# A helical minibinder on a Kribbella PKD domain-containing protein

The binder covers a largely hydrophobic surface on a PKD domain-containing protein from Kribbella, formed by several strands and their adjoining loops.

Target sequence: MAQYRNVLFPKLGVKVQPVGRTLVNLDTIVYTDESKVSVNTVTLLGFPVVVEATPVSYTWHFGDGASVTTTTPGEAYPAKEITHKYMKRGNVKVTLTTNYAARYNVAGTGWQYVDGTVPIVGPATALLVREAVPVLVDPQR

Starting sequence of the 68-residue minibinder: SEEEEEEVKEKISALLKKLKELKKNGKGKSKTKKLIRIIKEIVNVFLFHGLLDLSELVKELEEIEKES

Modelled complex:
Amino acid sequence: MAQYRNVLFPKLGVKVQPVGRTLVNLDTIVYTDESKVSVNTVTLLGFPVVVEATPVSYTWHFGDGASVTTTTPGEAYPAKEITHKYMKRGNVKVTLTTNYAARYNVAGTGWQYVDGTVPIVGPATALLVREAVPVLVDPQR
Amino acid sequence: SEEEEEEVKEKISALLKKLKELKKNGKGKSKTKKLIRIIKEIVNVFLFHGLLDLSELVKELEEIEKES
Repeated sequence: MAQYRNVLFPKLGVKVQPVGRTLVNLDTIVYTDESKVSVNTVTLLGFPVVVEATPVSYTWHFGDGASVTTTTPGEAYPAKEITHKYMKRGNVKVTLTTNYAARYNVAGTGWQYVDGTVPIVGPATALLVREAVPVLVDPQR
Repeated sequence: SEEEEEEVKEKISALLKKLKELKKNGKGKSKTKKLIRIIKEIVNVFLFHGLLDLSELVKELEEIEKES
């Protein structure tokens, strides 16, 4: 019951590779594997209302002030479909804004289309950006 | 913004008022059609402004139903 009220527009998380930590100037991969068309029915004054939410674009906020908008949800390694290079060490939080197209149908009278998109911010994924450690050559070994 | 939130609240309030008046004073075959039209407008406002929790809307509509 409460779950339906919270899932009309699913909040999508970000999966990051490498997990948990990355390096300055390394391609960090982002994607989401939760993206789907969501269909829910609510009843208002005895009239069934079907609500359909369809992801149409994805705005990735990398936590360093950069962002990019894509029409795909990305893909895990090895594809490297959506990547970002961090240039300063530190802790960042990566978030995804999923832009939904919405339509609804009241009591079977036909689909009504919501103008524009509905931007939905998902939960943050923490990421530690570290500097690469130079390779040291030990002349005695 | 605060101005956009207030505009949305006023719009929903006006639609609920129209719905309440229709429930109280509406007659005949066209009442259902008019109710559906107002519900479409309310749902559009909710979805357009990204209102995720329809439970408040359901509660207000149930209160309107009890008054008739």

The binder's helix 2 lies across the target's Phe47, Val106, Tyr104 and Val114, while helix 3, after a short loop, meets the target's Leu8, Val42, Leu44 and Leu45. All structures and outcomes here come from prediction rather than from measurement. Each design carries several substitutions and is compared with the baseline, the best design so far.

## Helix 2 and the loop that follows it

For N44K/H49N/L52D, the predicted change in binding is a decrease. The binder's Leu52 rests against the target's Phe9 and Ile120, whereas Asp52 finds no lasting partner. Lys44 only grazes the target's Tyr104, and Asn49 its Arg5. The binder shifts and helix 3 loses hydrophobic contacts, perhaps because a charge replaces a greasy side chain. The starting design remains the baseline.

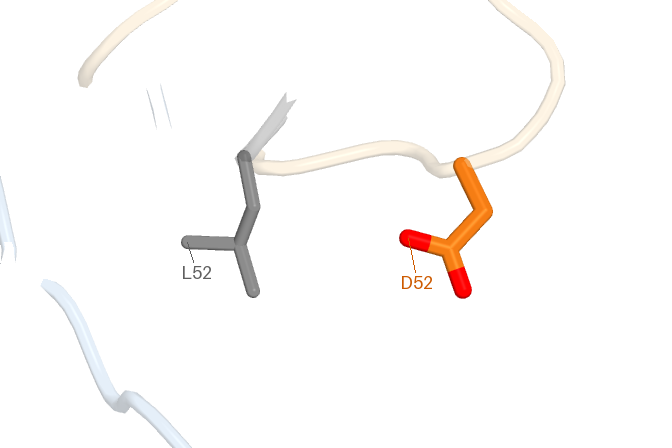
L52D, with the old binder laid onto the new pose and no target residue near enough to draw; close-ups show old side chains gray, new ones orange and target residues blue. Each close-up shows one of several predicted models, with close polar atoms joined by dashes; the description keeps to bonds found in a majority of the models.

With I39L/L51F, binding rises in the model, and this design becomes the baseline. The binder's Leu39 keeps isoleucine's contacts with the target's Leu44, Phe47 and Val106 but leaves Leu45. Position 51 makes no lasting contact before or after, while the binder's Leu54 moves from the target's Leu8 to Tyr4. Leucine suits a helix better than isoleucine, which may help, but the contacts do not clearly explain the gain.

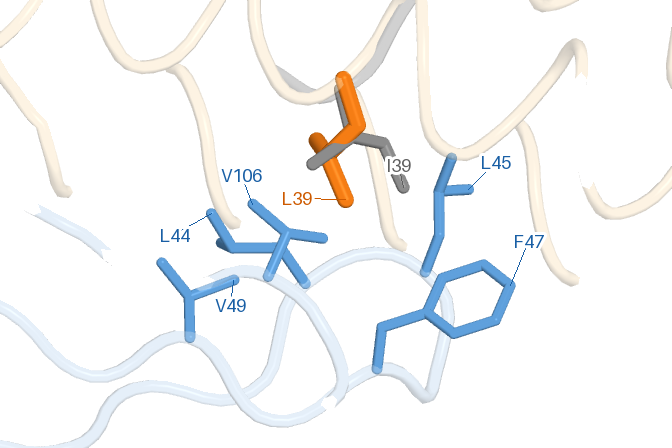
I39L among the target's Leu44, Leu45, Phe47, Val49 and Val106.

Predicted binding strength for V43L/E65D is far below that of the baseline. The binder's Leu43 retains valine's contacts with the target's Val49 and Tyr104 and also reaches Leu44, but neighboring Leu39 loses the target's Val106. Asp65, like the glutamate, lies against the target's Leu45. Crowding at the center of helix 2 is a possible cause, and neither substitution is kept.

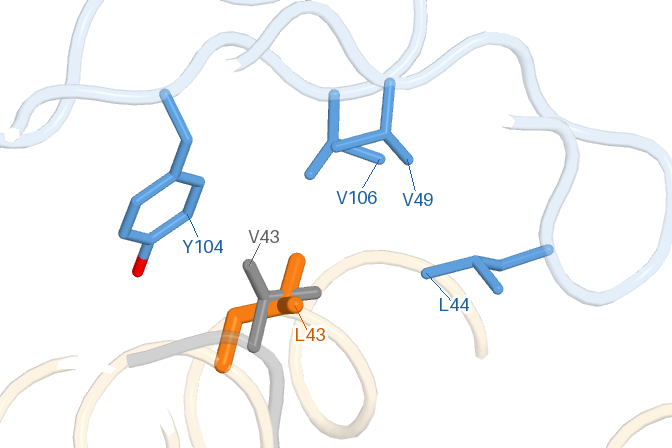
V43L beside the target's Leu44, Val49, Tyr104 and Val106.

## Around the target's Leu45 and Tyr104

L19Y/F48L/L61F is classed as affinity-reducing by the prediction and is set aside. The binder's Tyr19 still meets the target's Leu45, and Leu48 covers Val114 and Asp115 as phenylalanine does, adding Gly116. Phe61 keeps the target's Leu45 but loses Leu44. Placing rings on both helices near Leu45 may spoil the fit, despite a new hydrogen bond from the binder's Asn44 to the target's Asp115 backbone.

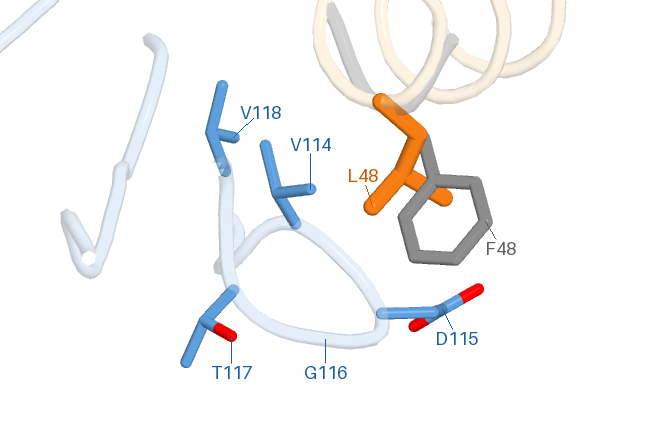
F48L near the target's stretch from Val114 to Val118.

If K40Q/L61Y is built into the binder, the target is expected to find it a much looser partner. Gln40 preserves lysine's hydrogen bonds with the target's Tyr104 and Thr109 but no longer lies along Gln112. Tyr61 loses the target's Leu44, and the binder's Thr32, Ile36 and Leu39 each give up a contact. Helix 2 appears less well seated, and the baseline stands.

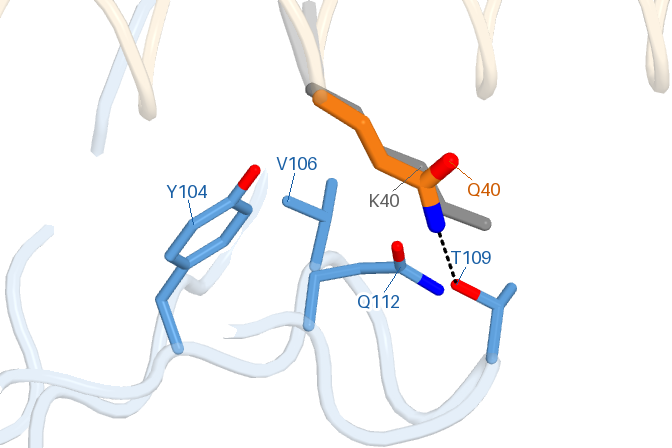
K40Q with the target's Tyr104, Val106, Thr109 and Gln112.

The computed effect of K40H/G50D/E65W is a large decrease in binding, so it too is dropped. His40 packs against the target's Tyr104, Val106 and Gln112 but lacks lysine's hydrogen bond to Thr109. Asp50 touches the target's Arg5 without glycine's backbone hydrogen bond. Trp65 meets the target's Leu45, while the binder's Ile64 loses it. Lost polar bonds and added bulk could both contribute.

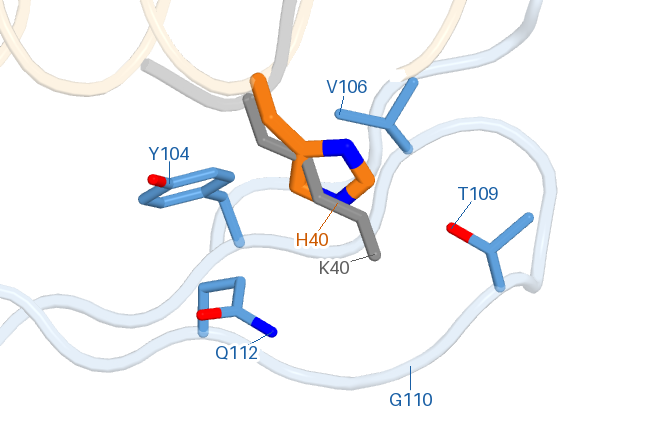
K40H with the target's Tyr104, Val106, Thr109, Gly110 and Gln112.

With L54T/L61H, modelled binding drops sharply, and the baseline is unchanged. The original leucines connect helix 3 to the target's Tyr4 at one end and Leu44 and Leu45 at the other. The variant yields no reliable arrangement on the target, so its contacts are unknown. Making both sites more polar at once may leave the helix too little to hold on with.

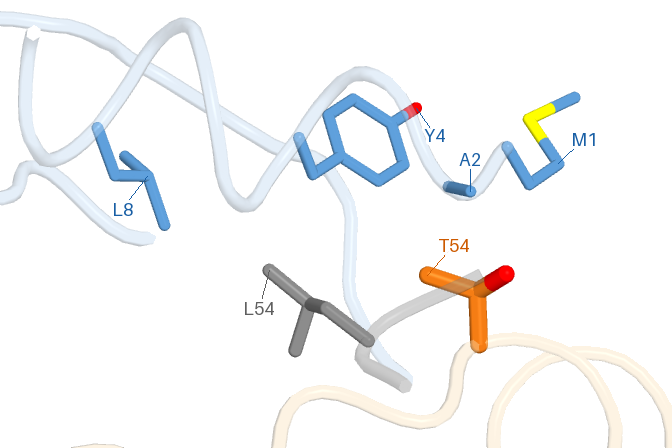
L54T near the target's Met1, Ala2, Tyr4 and Leu8.

Predicted binding strength for N44K/F48A/L61T is higher than for the baseline, which it replaces. The binder's Lys44 packs against the target's Tyr104, as asparagine does, and adds a hydrogen bond involving the backbone. Ala48 gives up most of phenylalanine's contact with the target's Val114 and Asp115, and Thr61 keeps only Leu45. Meanwhile the binder's Asp53 gains hydrogen bonds to the backbone of the target's Tyr4 and Arg5.

Smaller side chains may let the binder settle into these polar contacts. No single substitution can claim the gain, and N44K also occurs in the first design, which is predicted to bind less well.

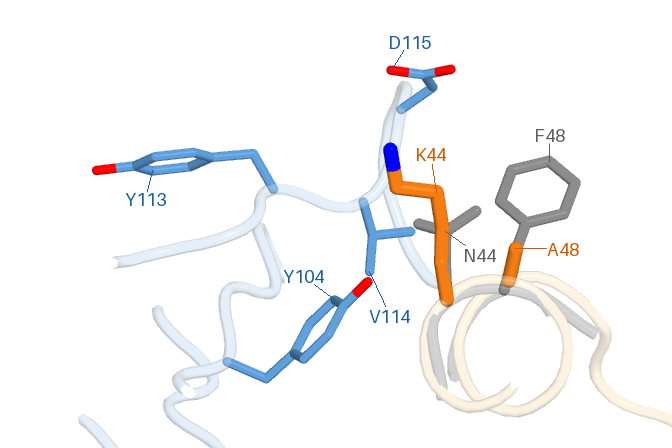
N44K and F48A beside the target's Tyr104, Tyr113, Val114 and Asp115.

## The end of helix 2 and the target's N-terminal segment

The prediction marks L35I/L47V/V58K as strongly affinity-reducing, and it is not kept. The binder's Leu47 spans the target's Phe9, Val51, Tyr104 and Val114, whereas the shorter Val47 misses both aromatic rings. Ile35 still meets the target's Phe47, and Lys58 keeps Leu44 while adding Val42 and a hydrogen bond to the Thr43 backbone. Those additions apparently cannot offset an underfilled pocket and the lost contacts of the binder's Ile36 and Leu39 with the target's Val106.

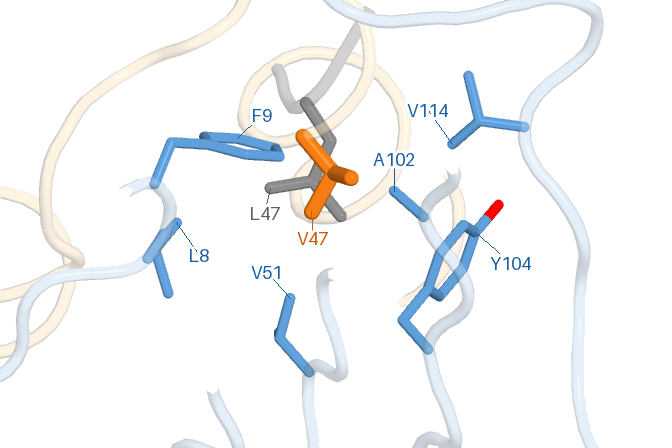
L47V among the target's Leu8, Phe9, Val51, Ala102, Tyr104 and Val114.

If L52D/D53T is introduced, the binder is predicted to be a looser partner, so the baseline stays. Leu52 only brushes the target's Arg5 by this stage, whereas Asp52 forms a salt bridge with Lys11 and a backbone hydrogen bond with Leu8. Thr53, however, loses aspartate's hydrogen bonds to the target's Tyr4 and Arg5 backbone, and the binder's Lys44 trades its bond with the target's Tyr104 for a salt bridge with Asp115. Exposed salt bridges often contribute little, and here they seem a poor exchange.

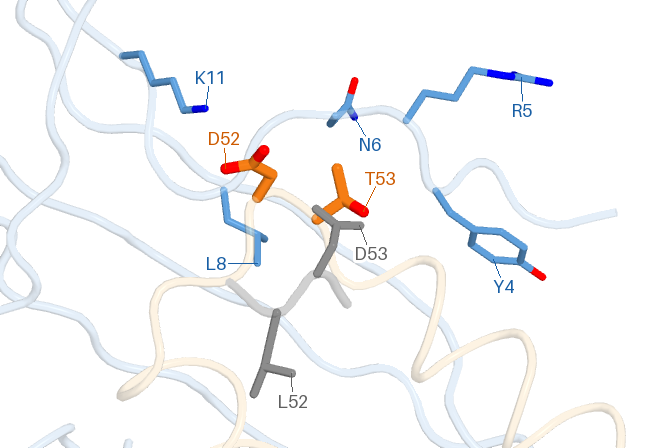
D53T and L52D, with the old binder laid onto the new pose, near the target's Tyr4, Arg5, Asn6, Leu8 and Lys11.

For H49Y/L54M, the calculation shows essentially no change in binding. The binder's Tyr49, like histidine, merely grazes the target's Arg5. Met54 keeps leucine's contacts with the target's Tyr4 and Leu8 and extends to Val42. A flexible hydrophobic chain seems to serve about as well as leucine, and the baseline is retained.

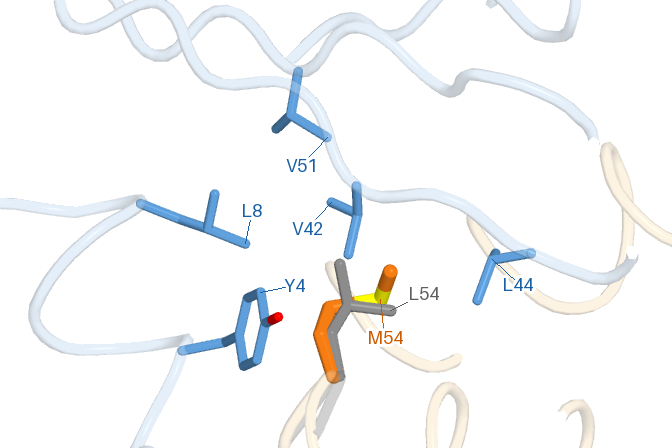
L54M with the target's Tyr4, Leu8, Val42, Leu44 and Val51.

With K44Q/H49E/L54V, binding holds about steady in the model, again leaving the baseline in place. Gln44 preserves lysine's interactions with the target's Tyr104 and adds hydrogen bonds to the Tyr113 and Asp115 backbone. Glu49 hardly engages the target's Arg5, and Val54 contacts Tyr4, Leu8 and Val42. The positive charge at binder position 44 thus appears dispensable, although the extra hydrogen bonds bring no net gain.

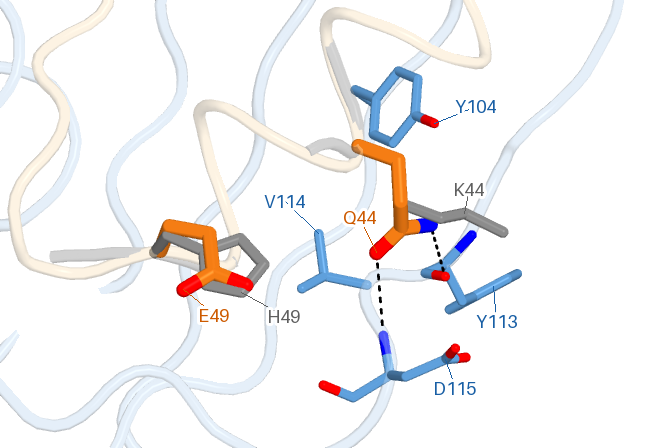
K44Q and H49E, with the target's Tyr104, Tyr113, Val114 and Asp115.

## The hydrophobic face of helices 2 and 3

Predicted binding strength for L39K/L47Y/L54F falls far short of the baseline, and the design is discarded. The binder's Leu39 sits among the target's Leu44, Phe47 and Val106, Leu47 in the pocket by Tyr104, and Leu54 against Tyr4 and Leu8. The variant has no dependable placement on the target. Burying a charge and forcing rings into leucine-sized spaces are plausible costs, but cannot be separated.

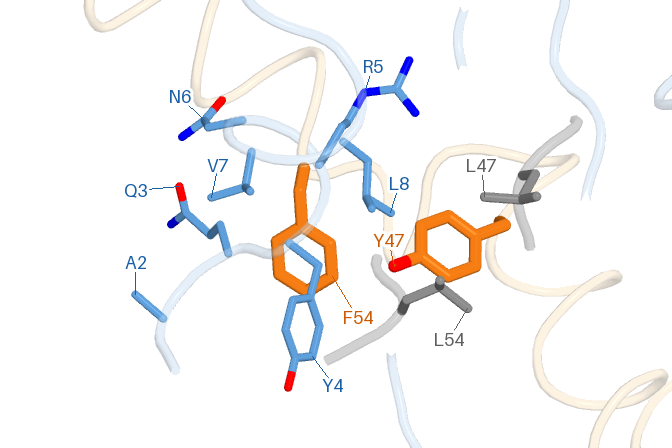
L54F and L47Y, with the variant laid onto the earlier pose, near the target's residues Ala2 through Leu8.

L39Y/A48L is rated strongly affinity-reducing by the model and is not carried forward. Tyr39 keeps the target's Phe47 but leaves Leu44 and Val106, instead contacting Leu45 and hydrogen-bonding to its backbone. The binder's Leu19, Thr32 and Leu35 lose their contacts nearby, which suggests that the ring pushes them away. Leu48 engages the target's Val114 more fully than alanine, without rescuing the design.

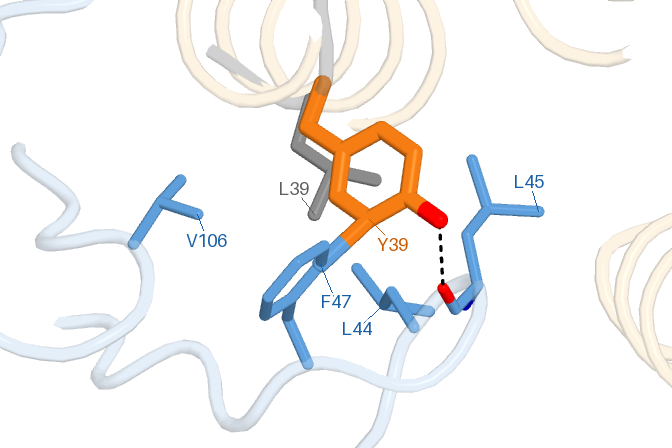
L39Y among the target's Leu44, Leu45, Phe47 and Val106.

If V43I/L47K is engineered into the binder, the target is expected to hold it far more loosely, and the baseline stands. The binder's Val43 and Leu47 both pack against the target's Tyr104, but no trustworthy structure emerges for their replacements. Lysine would bring a charge into a hydrophobic pocket, a likely penalty. Isoleucine may also crowd position 43, as leucine possibly does.

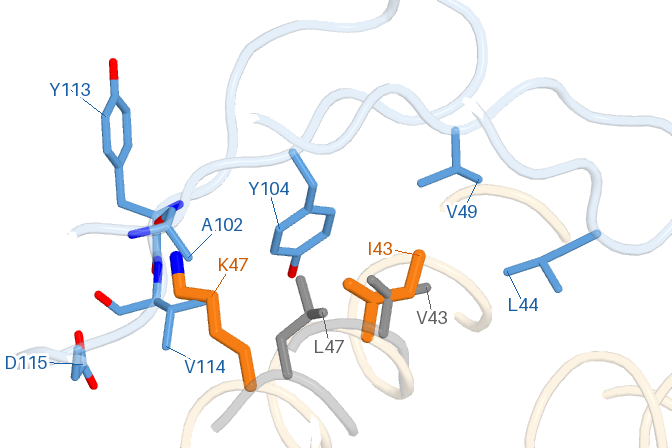
L47K and V43I, with the variant laid onto the earlier pose, near the target's Leu44, Val49, Ala102, Tyr104 and Tyr113 to Asp115.

The predicted change in binding for L39M/L57D/I64K is a decrease, and the design is passed over. Met39 exchanges the target's Val106 for Leu45. Asp57 and Lys64 lose the contacts that leucine and isoleucine make with the target's Leu44 and Leu45, respectively. The binder shifts, gaining other contacts with Leu45 but losing the hydrogen bond from its Lys40 to the target's Thr109. Charged groups seem poor substitutes on this face of helix 3.

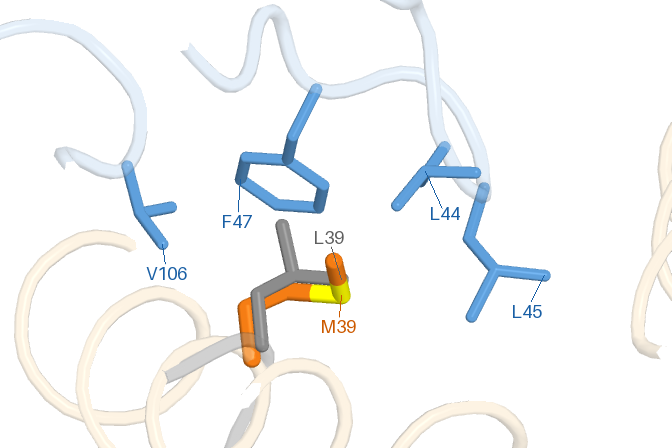
L39M among the target's Leu44, Leu45, Phe47 and Val106.

With L35V/L54Y, computed binding drops steeply, leaving the baseline as it is. Val35 only skims the target's Phe47, which leucine packs against. Tyr54 keeps the target's Leu8 and gains Val42 but loses Tyr4, and the binder's Asp53 and Lys44 lose their hydrogen bonds with the target's Tyr4 and Tyr104. One side chain may be too short, and the other too bulky.

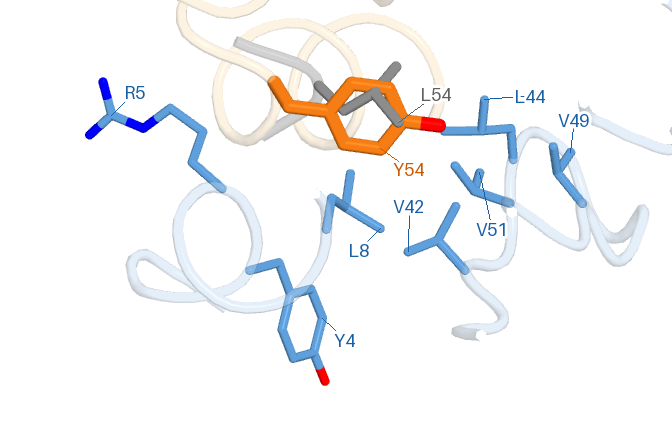
L54Y with the target's Tyr4, Arg5, Leu8, Val42, Leu44, Val49 and Val51.

Predicted binding strength for A48V/L52Y/D53E is lower than for the baseline. The binder's Val48 and Tyr52 scarcely touch the target's Val114 and Arg5, much like their predecessors. Glu53 keeps the negative charge but loses the hydrogen bonds to the target's Tyr4 and Arg5 backbone, and the binder's Leu54 and Lys44 also lose interactions. Aspartate's shorter reach appears to matter, and these substitutions are not kept.

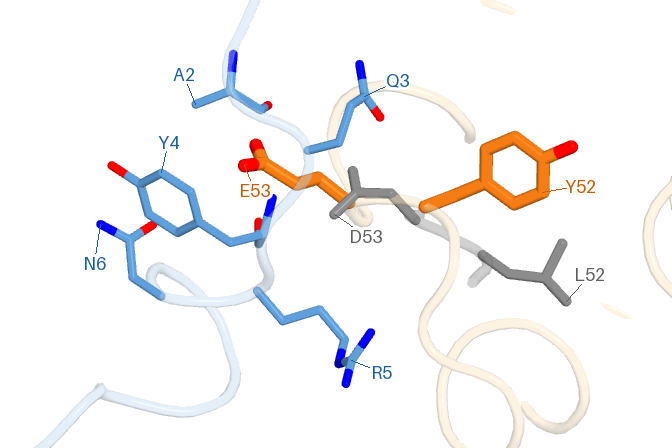
D53E and L52Y beside the target's Ala2, Gln3, Tyr4, Arg5 and Asn6.

## The interface as a whole

The best design combines I39L/L51F with N44K/F48A/L61T. It is predicted to bind far better than the starting design, with a confidently modelled interface.

Final sequence: SEEEEEEVKEKISALLKKLKELKKNGKGKSKTKKLIRILKEIVKVFLAHGFLDLSELVKETEEIEKES

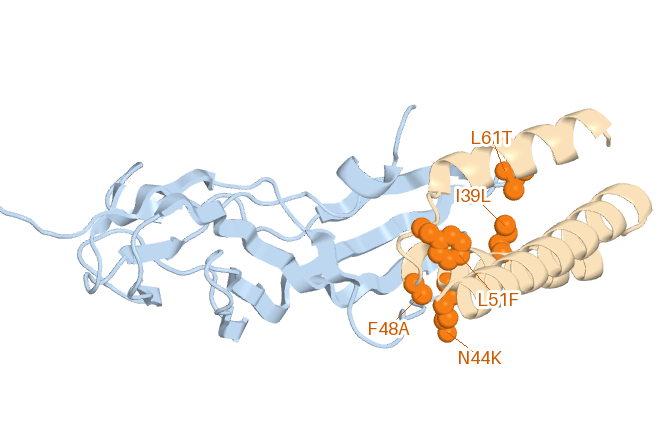
The final complex, with the target pale blue, the binder pale orange and side chains that differ from the start as orange spheres.

Because substitutions are made in groups, preferences at single positions remain inferences. The predictions favor a closely fitted aliphatic face on the binder's helix 2: Leu35, Ile36 and Leu39 around the target's Phe47 and Val106, Val43 against Tyr104, and Leu47 in the pocket of Phe9, Val51, Tyr104 and Val114. On helix 3, they favor leucine, methionine or valine at position 54, by the target's Tyr4 and Leu8, and hydrophobic residues at 57, 58 and 64 to cover the target's Leu44 and Leu45.

Around this core, the favored binder has Lys40 reaching the target's Thr109, lysine or glutamine at 44 beside the target's Tyr104, and Asp53 bonded to the backbone of the target's Tyr4 and Arg5. Small residues at 48 and 61 accompany the best result, Glu65 stays beside the target's Leu45, and position 49 appears tolerant.

The predictions argue against charges at binder positions 39, 47, 57 and 64, rings at 39, 47, 54 and 61, enlarging Val43, shortening Leu35 or Leu47, and replacing Lys40 or Asp53. Extra contacts offer little when they come at the expense of the existing fit.